# Reading an antibody interface with a DUF4926 protein

The starting design is an antibody Fv, a pair of heavy and light variable domains, modelled against a DUF4926 domain-containing protein from Methylobacterium.

Target sequence: MPTTFVLAPDAPLAIRELDTARLLLEVTDDEGREVPAGSVGTVVGVWNQGEAYEVEFVTPFQALATVESGQLVRVSEATP

Starting design: VH: EVQLVESGGGVVQPGRSLRLSCAASGFPFKYKPMHWVRQAPGKGPEWVAVISKNGRLTHSADSVKGRFTISRDNSFNTLYLQMNSLGPEDTAVYYCARLLIFRGTPPSSEDDFFWGQGTLVTVSS VL: QSVLTQPPSVSGAPGQRVTISCTGSSSNMGEYSYVHWYQQLPGRAPKLLIFDNDERASGVPDRFSGSKSGTSASLAITGLQTEDEAYYYCQSKEIGSKALVFGGGTKVTVL

This is the structural model for those sequences.
Amino acid sequence: MPTTFVLAPDAPLAIRELDTARLLLEVTDDEGREVPAGSVGTVVGVWNQGEAYEVEFVTPFQALATVESGQLVRVSEATP
Amino acid sequence: EVQLVESGGGVVQPGRSLRLSCAASGFPFKYKPMHWVRQAPGKGPEWVAVISKNGRLTHSADSVKGRFTISRDNSFNTLYLQMNSLGPEDTAVYYCARLLIFRGTPPSSEDDFFWGQGTLVTVSS
Amino acid sequence: QSVLTQPPSVSGAPGQRVTISCTGSSSNMGEYSYVHWYQQLPGRAPKLLIFDNDERASGVPDRFSGSKSGTSASLAITGLQTEDEAYYYCQSKEIGSKALVFGGGTKVTVL
Repeated sequence: MPTTFVLAPDAPLAIRELDTARLLLEVTDDEGREVPAGSVGTVVGVWNQGEAYEVEFVTPFQALATVESGQLVRVSEATP
Repeated sequence: EVQLVESGGGVVQPGRSLRLSCAASGFPFKYKPMHWVRQAPGKGPEWVAVISKNGRLTHSADSVKGRFTISRDNSFNTLYLQMNSLGPEDTAVYYCARLLIFRGTPPSSEDDFFWGQGTLVTVSS
Repeated sequence: QSVLTQPPSVSGAPGQRVTISCTGSSSNMGEYSYVHWYQQLPGRAPKLLIFDNDERASGVPDRFSGSKSGTSASLAITGLQTEDEAYYYCQSKEIGSKALVFGGGTKVTVL
């Protein structure tokens, strides 16, 4: 189940594939490592029209993680 | 050594159901999205469905939407495909696959392009 | 869902070069798309050959190479050998979707 509305700073603006986003909370990556809150990555996939996102990070280490809606905010969008 | 071993294929009549299983080993299955891909005789592969690492999120090809359900049990490192309302067009070898589908910064890991041996499903009257 | 277009067959003599094209659209073969290639021997599952347009998988001879330009990709086999007789498939992804798309396959025949 998705969590209740924890944060929705980008609720009016949909997060899209190729957008840059920042984690609001620590997440576990696809290798079981912890990616810290505040980490910035690229959205590389969108689940169920924004229920969750696949995010790729290069810092602090190269990682791919599934991040629930409300656990990240858009930092910038792909050039329109 | 990564292994994906499919089972549950067979011959069924149109309109029937079938459940496929895929036993995974040699990698941290619970952290990886997983796929089913099928290949009809003489044809190229066709993607069927994907499931997120914790099993909560799924997406399926339009050709199987509403009839097929992908699921997983991370306690037993097993992927499933429930196939309902089967027709002759569903005849294919079904592969369990760990495939990278998300755009990322190159280079990708070649280990994210792995297929099982396949299990044959034949829908025939 | 889009099907990538490949020629159904190509052939060459041992030692020669063959190329296999894979053509798509801007939504699956454009600037933000990556193409992967698989070799499939009869009765076997597809095996990764080239990933990320031009990276060879481990154990793949350097006579196999890939490239991508515009909405088209190419797999080249130089120094063609009898064991290269197989089906070859390209694969990419629809942008904005989780749908994978595959080519219909190209049979390489060694004369």

All structures and binding effects described here are computed predictions, not laboratory measurements. Numbering runs sequentially along each chain, without an antibody numbering scheme, and binder residues are marked heavy or light.

Heavy Val50, Ser52 and Leu57, in the CDR-H2 loop, gather around target Trp47 together with light Lys98. In CDR-H3, heavy Phe102 lies across target strand residues including Val44, Glu54 and Leu64. The site is acidic, and salt bridges join heavy Lys32 to target Glu31, heavy Lys53 to target Asp30, and light Lys93 to target Glu17.

Each mutant is built on and compared with the baseline, the best design so far.

## 1. Heavy Arg56 and Pro106

Heavy Arg56 in CDR-H2 forms salt bridges with target Glu51 and Glu68, while heavy Pro106 in CDR-H3 makes no lasting contact. What happens with asparagine in place of Arg56 and valine in place of Pro106?

Result: The mutant ranks better and becomes the baseline. Asn56 gives up the salt bridges, but Val106 hydrogen-bonds through its backbone to target Glu56 and rests against Glu56 and Gln62. Valine has the backbone NH that proline lacks, a plausible advantage, though this pair alone cannot assign credit.

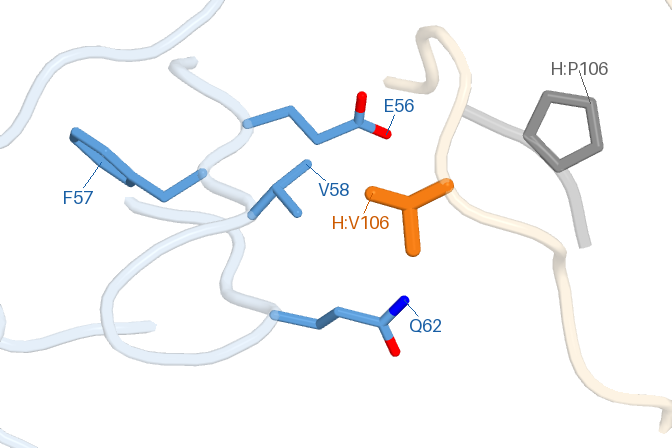
Valine (orange) in place of heavy Pro106 (gray), with target Glu56, Phe57, Val58 and Gln62 in blue. Each close-up shows one of several predicted models, with close polar atoms joined by dashes; the text follows the consensus of the predictions, so the two can differ.

## 2. Light Gly96

The backbone of light Gly96, in CDR-L3, hydrogen-bonds to target Glu17. How does phenylalanine in place of Gly96 fare?

Result: Predicted binding is weaker, and the baseline stands. The ring leans on Glu17, but the hydrogen bond disappears. Glycine's flexibility may be what lets the loop make that bond.

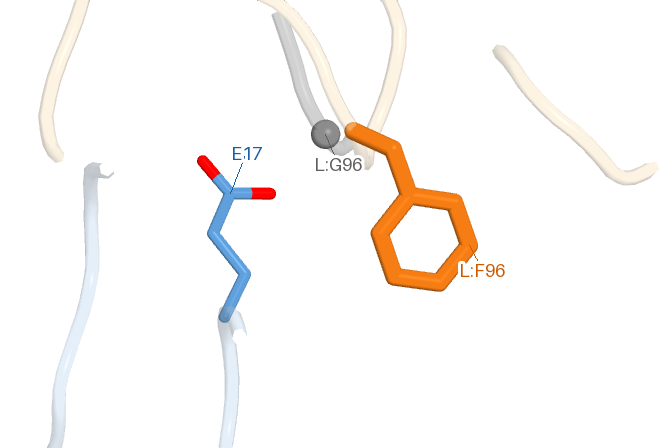
Phenylalanine in place of light Gly96, beside target Glu17.

## 3. Heavy Leu57 and light Lys98

Both residues lie against target Trp47, and light Lys98, in CDR-L3, also hydrogen-bonds to the backbone of target Val46. What follows from glutamate in place of heavy Leu57 and glycine in place of light Lys98?

Result: The pair ranks worse and is dropped. Glu57 touches target Trp47 and Ala52 and hydrogen-bonds to Asn48, but sits near the negative Glu51. Gly98 loses the lysine's contacts. Charge repulsion, lost packing or both could be responsible.

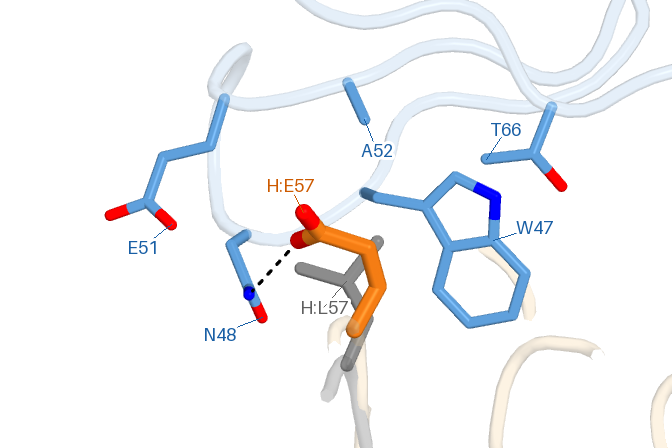
Glutamate in place of heavy Leu57, with target Trp47, Asn48, Glu51 and Ala52.

## 4. Light Lys93

Light Lys93, in CDR-L3, pairs its charge with target Glu17. What does asparagine in place of Lys93 do?

Result: It is predicted to weaken binding greatly, so lysine stays. The antibody can no longer be placed reliably on the target. Short, neutral asparagine cannot form the salt bridge, which suggests that this pairing anchors the light chain.

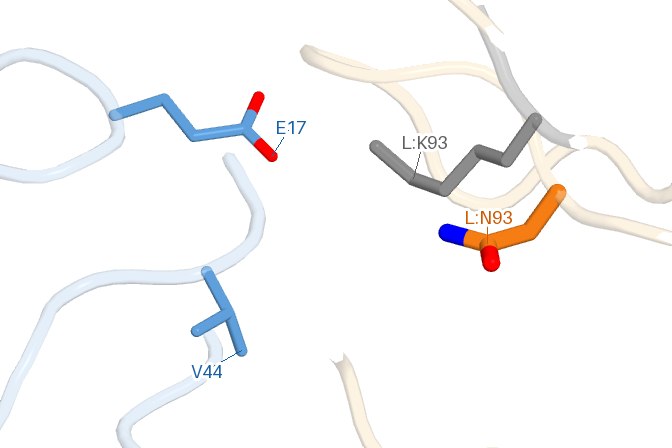
Asparagine in place of light Lys93, with target Glu17 and Val44.

## 5. Heavy Leu57 and Arg103

Heavy Leu57 rests on target Trp47, while heavy Arg103 in CDR-H3 only grazes target Val44 and Glu56. How do glycine in place of Leu57 and glutamine in place of Arg103 rank together?

Result: The mutant ranks far worse and is discarded, with no dependable binding orientation. It removes both a hydrophobic side chain and a positive charge, and their effects cannot be separated here.

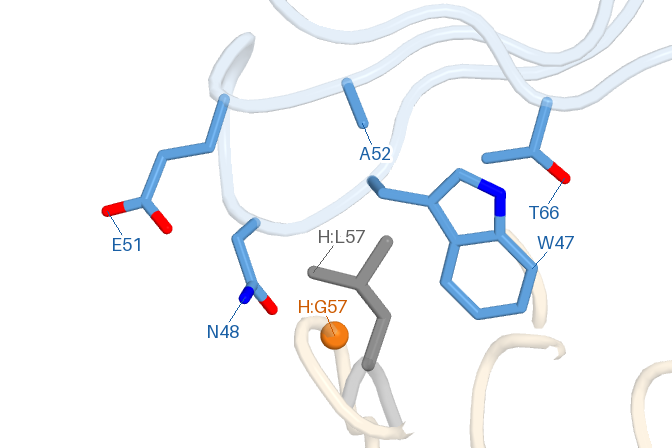
Glycine in place of heavy Leu57, with target Trp47, Asn48, Glu51 and Ala52.

## 6. Heavy Val106

Heavy Val106 touches target Glu56 and Gln62, with a backbone hydrogen bond to the former. What is the effect of histidine in place of Val106?

Result: The substitution is predicted to be damaging, and valine remains. Histidine makes the same contacts, so these do not explain the loss. Compact, beta-branched valine may support the loop's shape better.

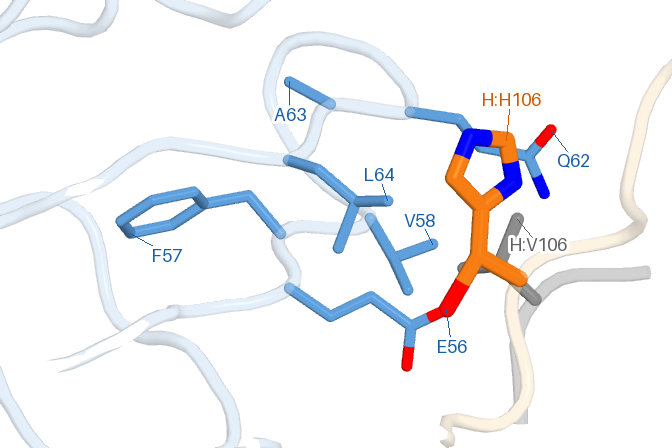
Histidine in place of heavy Val106, with target Glu56, Val58, Gln62 and Leu64.

## 7. Heavy Arg103

Heavy Arg103 has only marginal contact with target Val44 and Glu56. How does predicted binding respond to aspartate in place of Arg103?

Result: Predicted binding is far weaker, and the baseline is unchanged. No trustworthy arrangement of the complex emerges. Reversing a charge beside an acidic surface probably causes repulsion, which needs no direct contact.

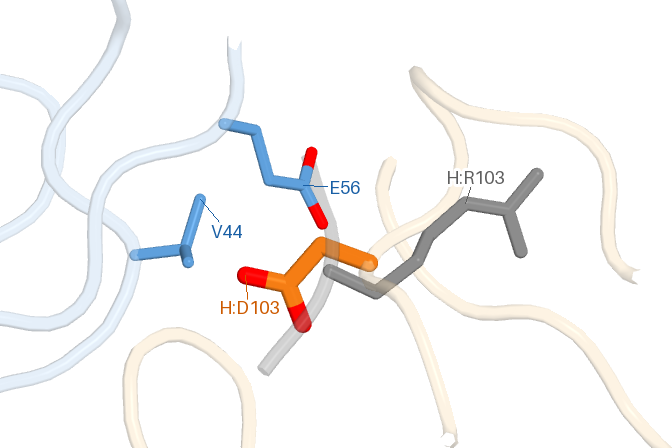
Aspartate in place of heavy Arg103, near target Val44 and Glu56.

## 8. Heavy Val106 and light Gly96

These residues make backbone hydrogen bonds to target Glu56 and Glu17, respectively. What happens with histidine in place of both heavy Val106 and light Gly96?

Result: This mutant ranks far worse and is set aside. Its placement on the target is uncertain. Heavy His106 alone costs less in mutant 6, so the light substitution probably adds harm, perhaps by disturbing the bond to Glu17.

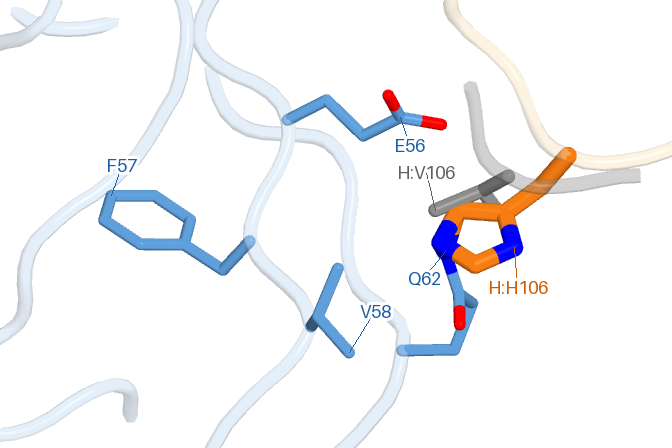
Histidine in place of heavy Val106, with target Glu56, Phe57, Val58 and Gln62.

## 9. Heavy Pro33

In CDR-H1, heavy Pro33 just brushes target Asp30. How does alanine in place of Pro33 compare?

Result: Alanine is predicted to weaken binding and is not kept. It makes no consistent target contact, and may give up proline's rigidity while offering nothing in return.

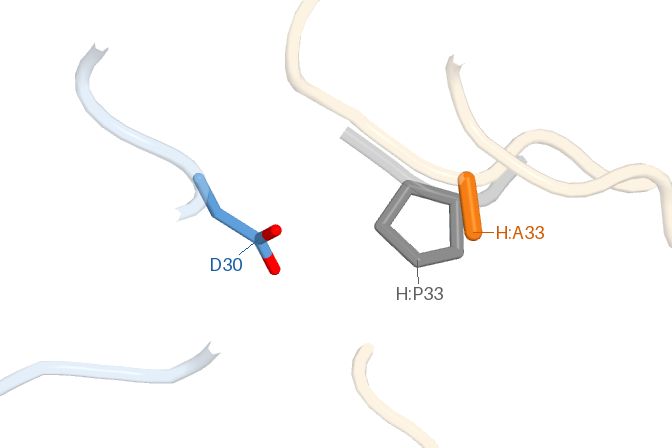
Alanine in place of heavy Pro33, near target Asp30.

## 10. Heavy Leu57

Heavy Leu57 sits against the target's Trp47. What does isoleucine in place of Leu57 do?

Result: It is predicted to be severely damaging, so leucine stays. There is no reliable bound structure to inspect. The two side chains share size and hydrophobicity, but isoleucine branches closer to the backbone, which may spoil the fit beside Trp47.

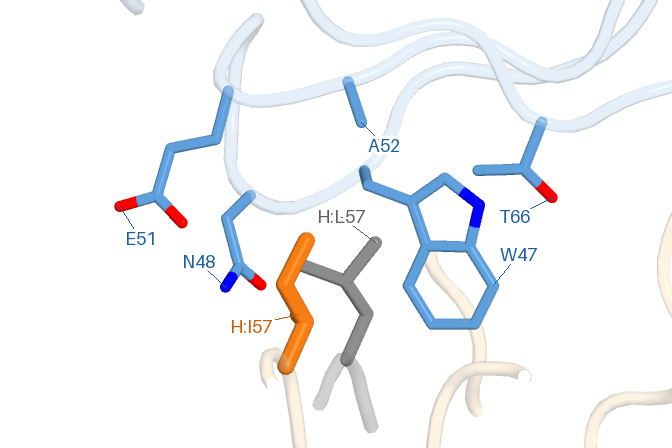
Isoleucine in place of heavy Leu57, with target Trp47, Asn48, Glu51 and Ala52.

## 11. Heavy Leu100

Heavy Leu100, early in CDR-H3, makes glancing contact with target Leu64. What follows from proline in place of Leu100?

Result: The mutant ranks worse, leaving the baseline intact. Pro100 has no persistent contact with the target. Its ring restricts the backbone and could reshape the loop that presents heavy Phe102.

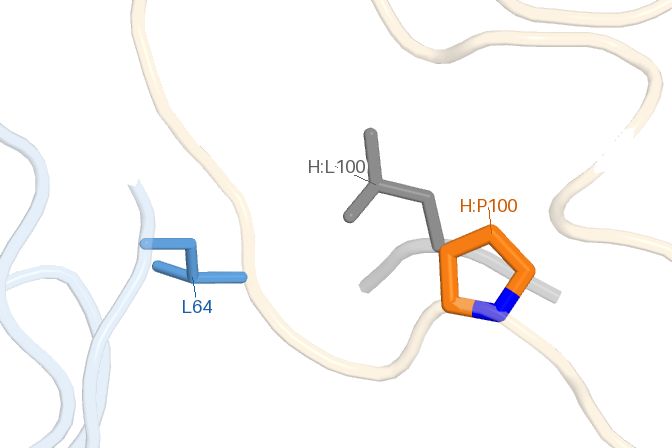
Proline in place of heavy Leu100, near target Leu64.

## 12. Heavy Pro33

Heavy Pro33 still only skims target Asp30. How does lysine in place of Pro33 fare?

Result: Predicted binding is stronger, and lysine joins the baseline. Lys33 forms salt bridges with target Asp30 and Glu54 and lies along Glu54, although light Tyr32 loses contact with target Leu18. Unlike alanine, lysine offers reach and charge, which probably outweigh the loss of proline.

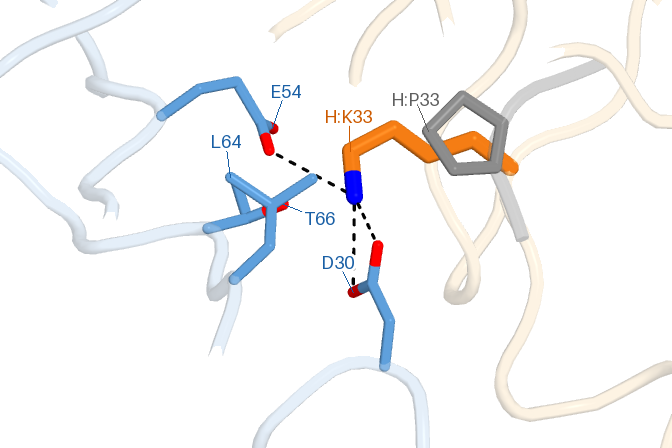
Lysine in place of heavy Pro33, with target Asp30, Glu54, Leu64 and Thr66.

## 13. Heavy Thr105

Heavy Thr105, in CDR-H3, hydrogen-bonds through its backbone to target Glu56. What is the effect of phenylalanine in place of Thr105?

Result: The substitution is predicted to be advantageous and is carried forward. The backbone bond persists with no clear new contact, so the contacts leave this gain unexplained.

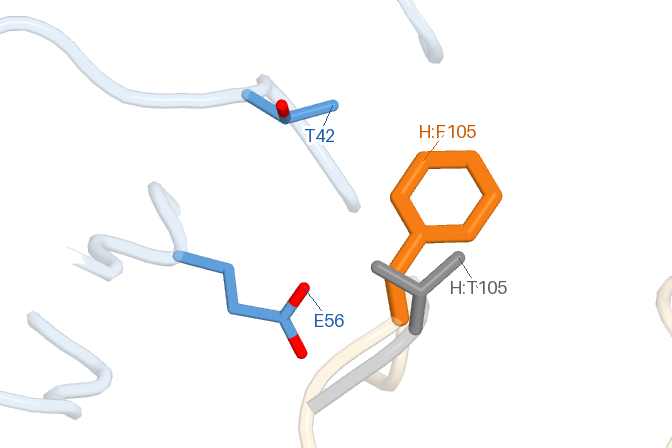
Phenylalanine in place of heavy Thr105, with target Thr42 and Glu56.

## 14. Heavy Asn56

Heavy Asn56 scarcely reaches target Glu68. What happens with arginine, the starting residue, in place of Asn56?

Result: Arginine is predicted to be tolerated, ranking about the same, and the baseline keeps asparagine. A salt bridge to Glu68 returns, but its benefit may be offset by the cost of ordering and desolvating a long side chain. This suggests that heavy Val106 drives the gain in mutant 1, although the background now differs.

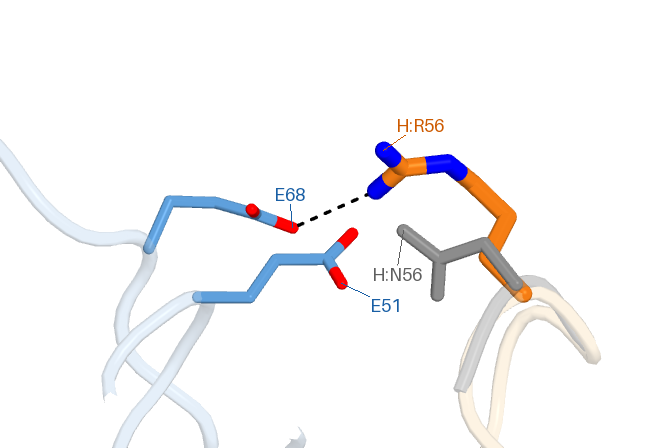
Arginine in place of heavy Asn56, with target Glu51 and Glu68.

## 15. Light Lys98

Light Lys98 lies against target Trp47 and hydrogen-bonds to the backbone of target Val46. How does valine in place of Lys98 rank?

Result: It ranks better and becomes the baseline. Val98 loses the hydrogen bond but still touches Trp47. Elsewhere, heavy Lys53 settles against target Thr28, heavy Asn56 hydrogen-bonds to target Glu68, and the heavy Thr58 backbone bonds to target Asn48, while heavy Phe102 loses contact with Trp47. A compact hydrophobic side chain may let CDR-H2 seat more closely.

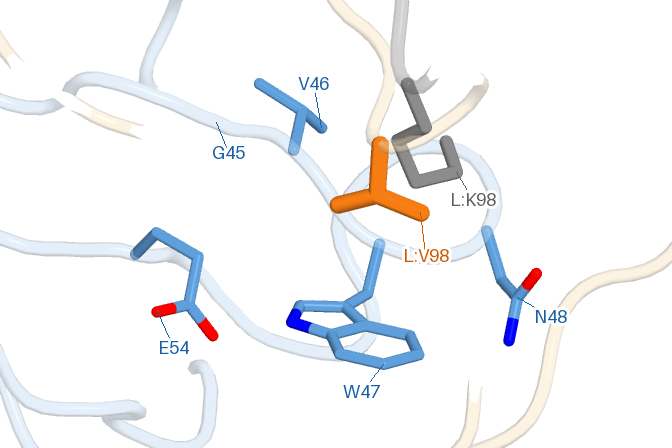
Valine in place of light Lys98, with target Gly45, Val46, Trp47 and Asn48.

## 16. Light Val98

Light Val98 now rests on target Trp47. What does tyrosine in place of Val98 do?

Result: Predicted binding is far weaker, so valine is retained. Tyr98 touches target Val46 and Trp47 and hydrogen-bonds to the Asn48 backbone. However, heavy Thr58 and His59 lose their hydrogen bonds to target Asn48, and His59 loses its contact with Trp47. The large ring appears to gain its own contacts by displacing CDR-H2.

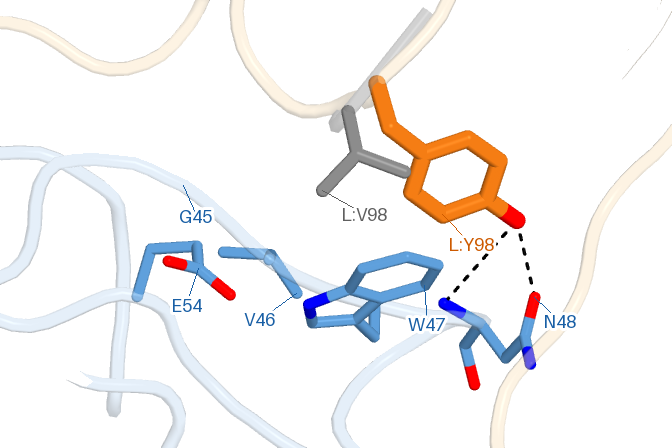
Tyrosine in place of light Val98, with target Gly45, Val46, Trp47 and Asn48.

## What this target wants from a binder

Mutant 15 is the best overall, ranking far better than the start with a confidently predicted interface. It carries heavy Lys33, Asn56, Phe105 and Val106, plus light Val98.

Final design: VH: EVQLVESGGGVVQPGRSLRLSCAASGFPFKYKKMHWVRQAPGKGPEWVAVISKNGNLTHSADSVKGRFTISRDNSFNTLYLQMNSLGPEDTAVYYCARLLIFRGFVPSSEDDFFWGQGTLVTVSS VL: QSVLTQPPSVSGAPGQRVTISCTGSSSNMGEYSYVHWYQQLPGRAPKLLIFDNDERASGVPDRFSGSKSGTSASLAITGLQTEDEAYYYCQSKEIGSVALVFGGGTKVTVL

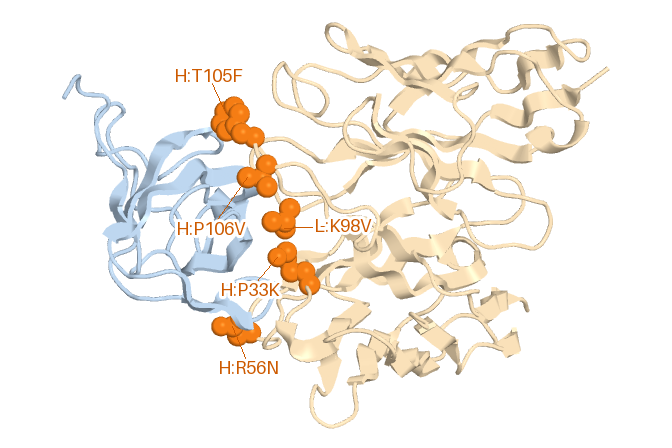
The final complex, with the target pale blue, the binder pale orange and side chains that differ from the start as orange spheres.

The predictions favor well-placed positive charge: light Lys93 at target Glu17, heavy Lys33 between target Asp30 and Glu54, and heavy Arg103 near target Glu56. Not every salt bridge helps, since asparagine serves about as well as arginine at heavy position 56.

Around target Trp47, they favor hydrophobic side chains of particular shapes, leucine at heavy 57 and valine at light 98. In CDR-H3, heavy Leu100 and Phe102 cover target Leu64, while the backbone of heavy 104 to 106 holds target Glu56. Valine is preferred at heavy 106 and phenylalanine at heavy 105, where it touches target Thr42 in the final model.

They argue against negative charge at heavy 103, isoleucine at heavy 57, proline at heavy 100, and rings in place of light Gly96 or Val98, where bulk can cost existing hydrogen bonds.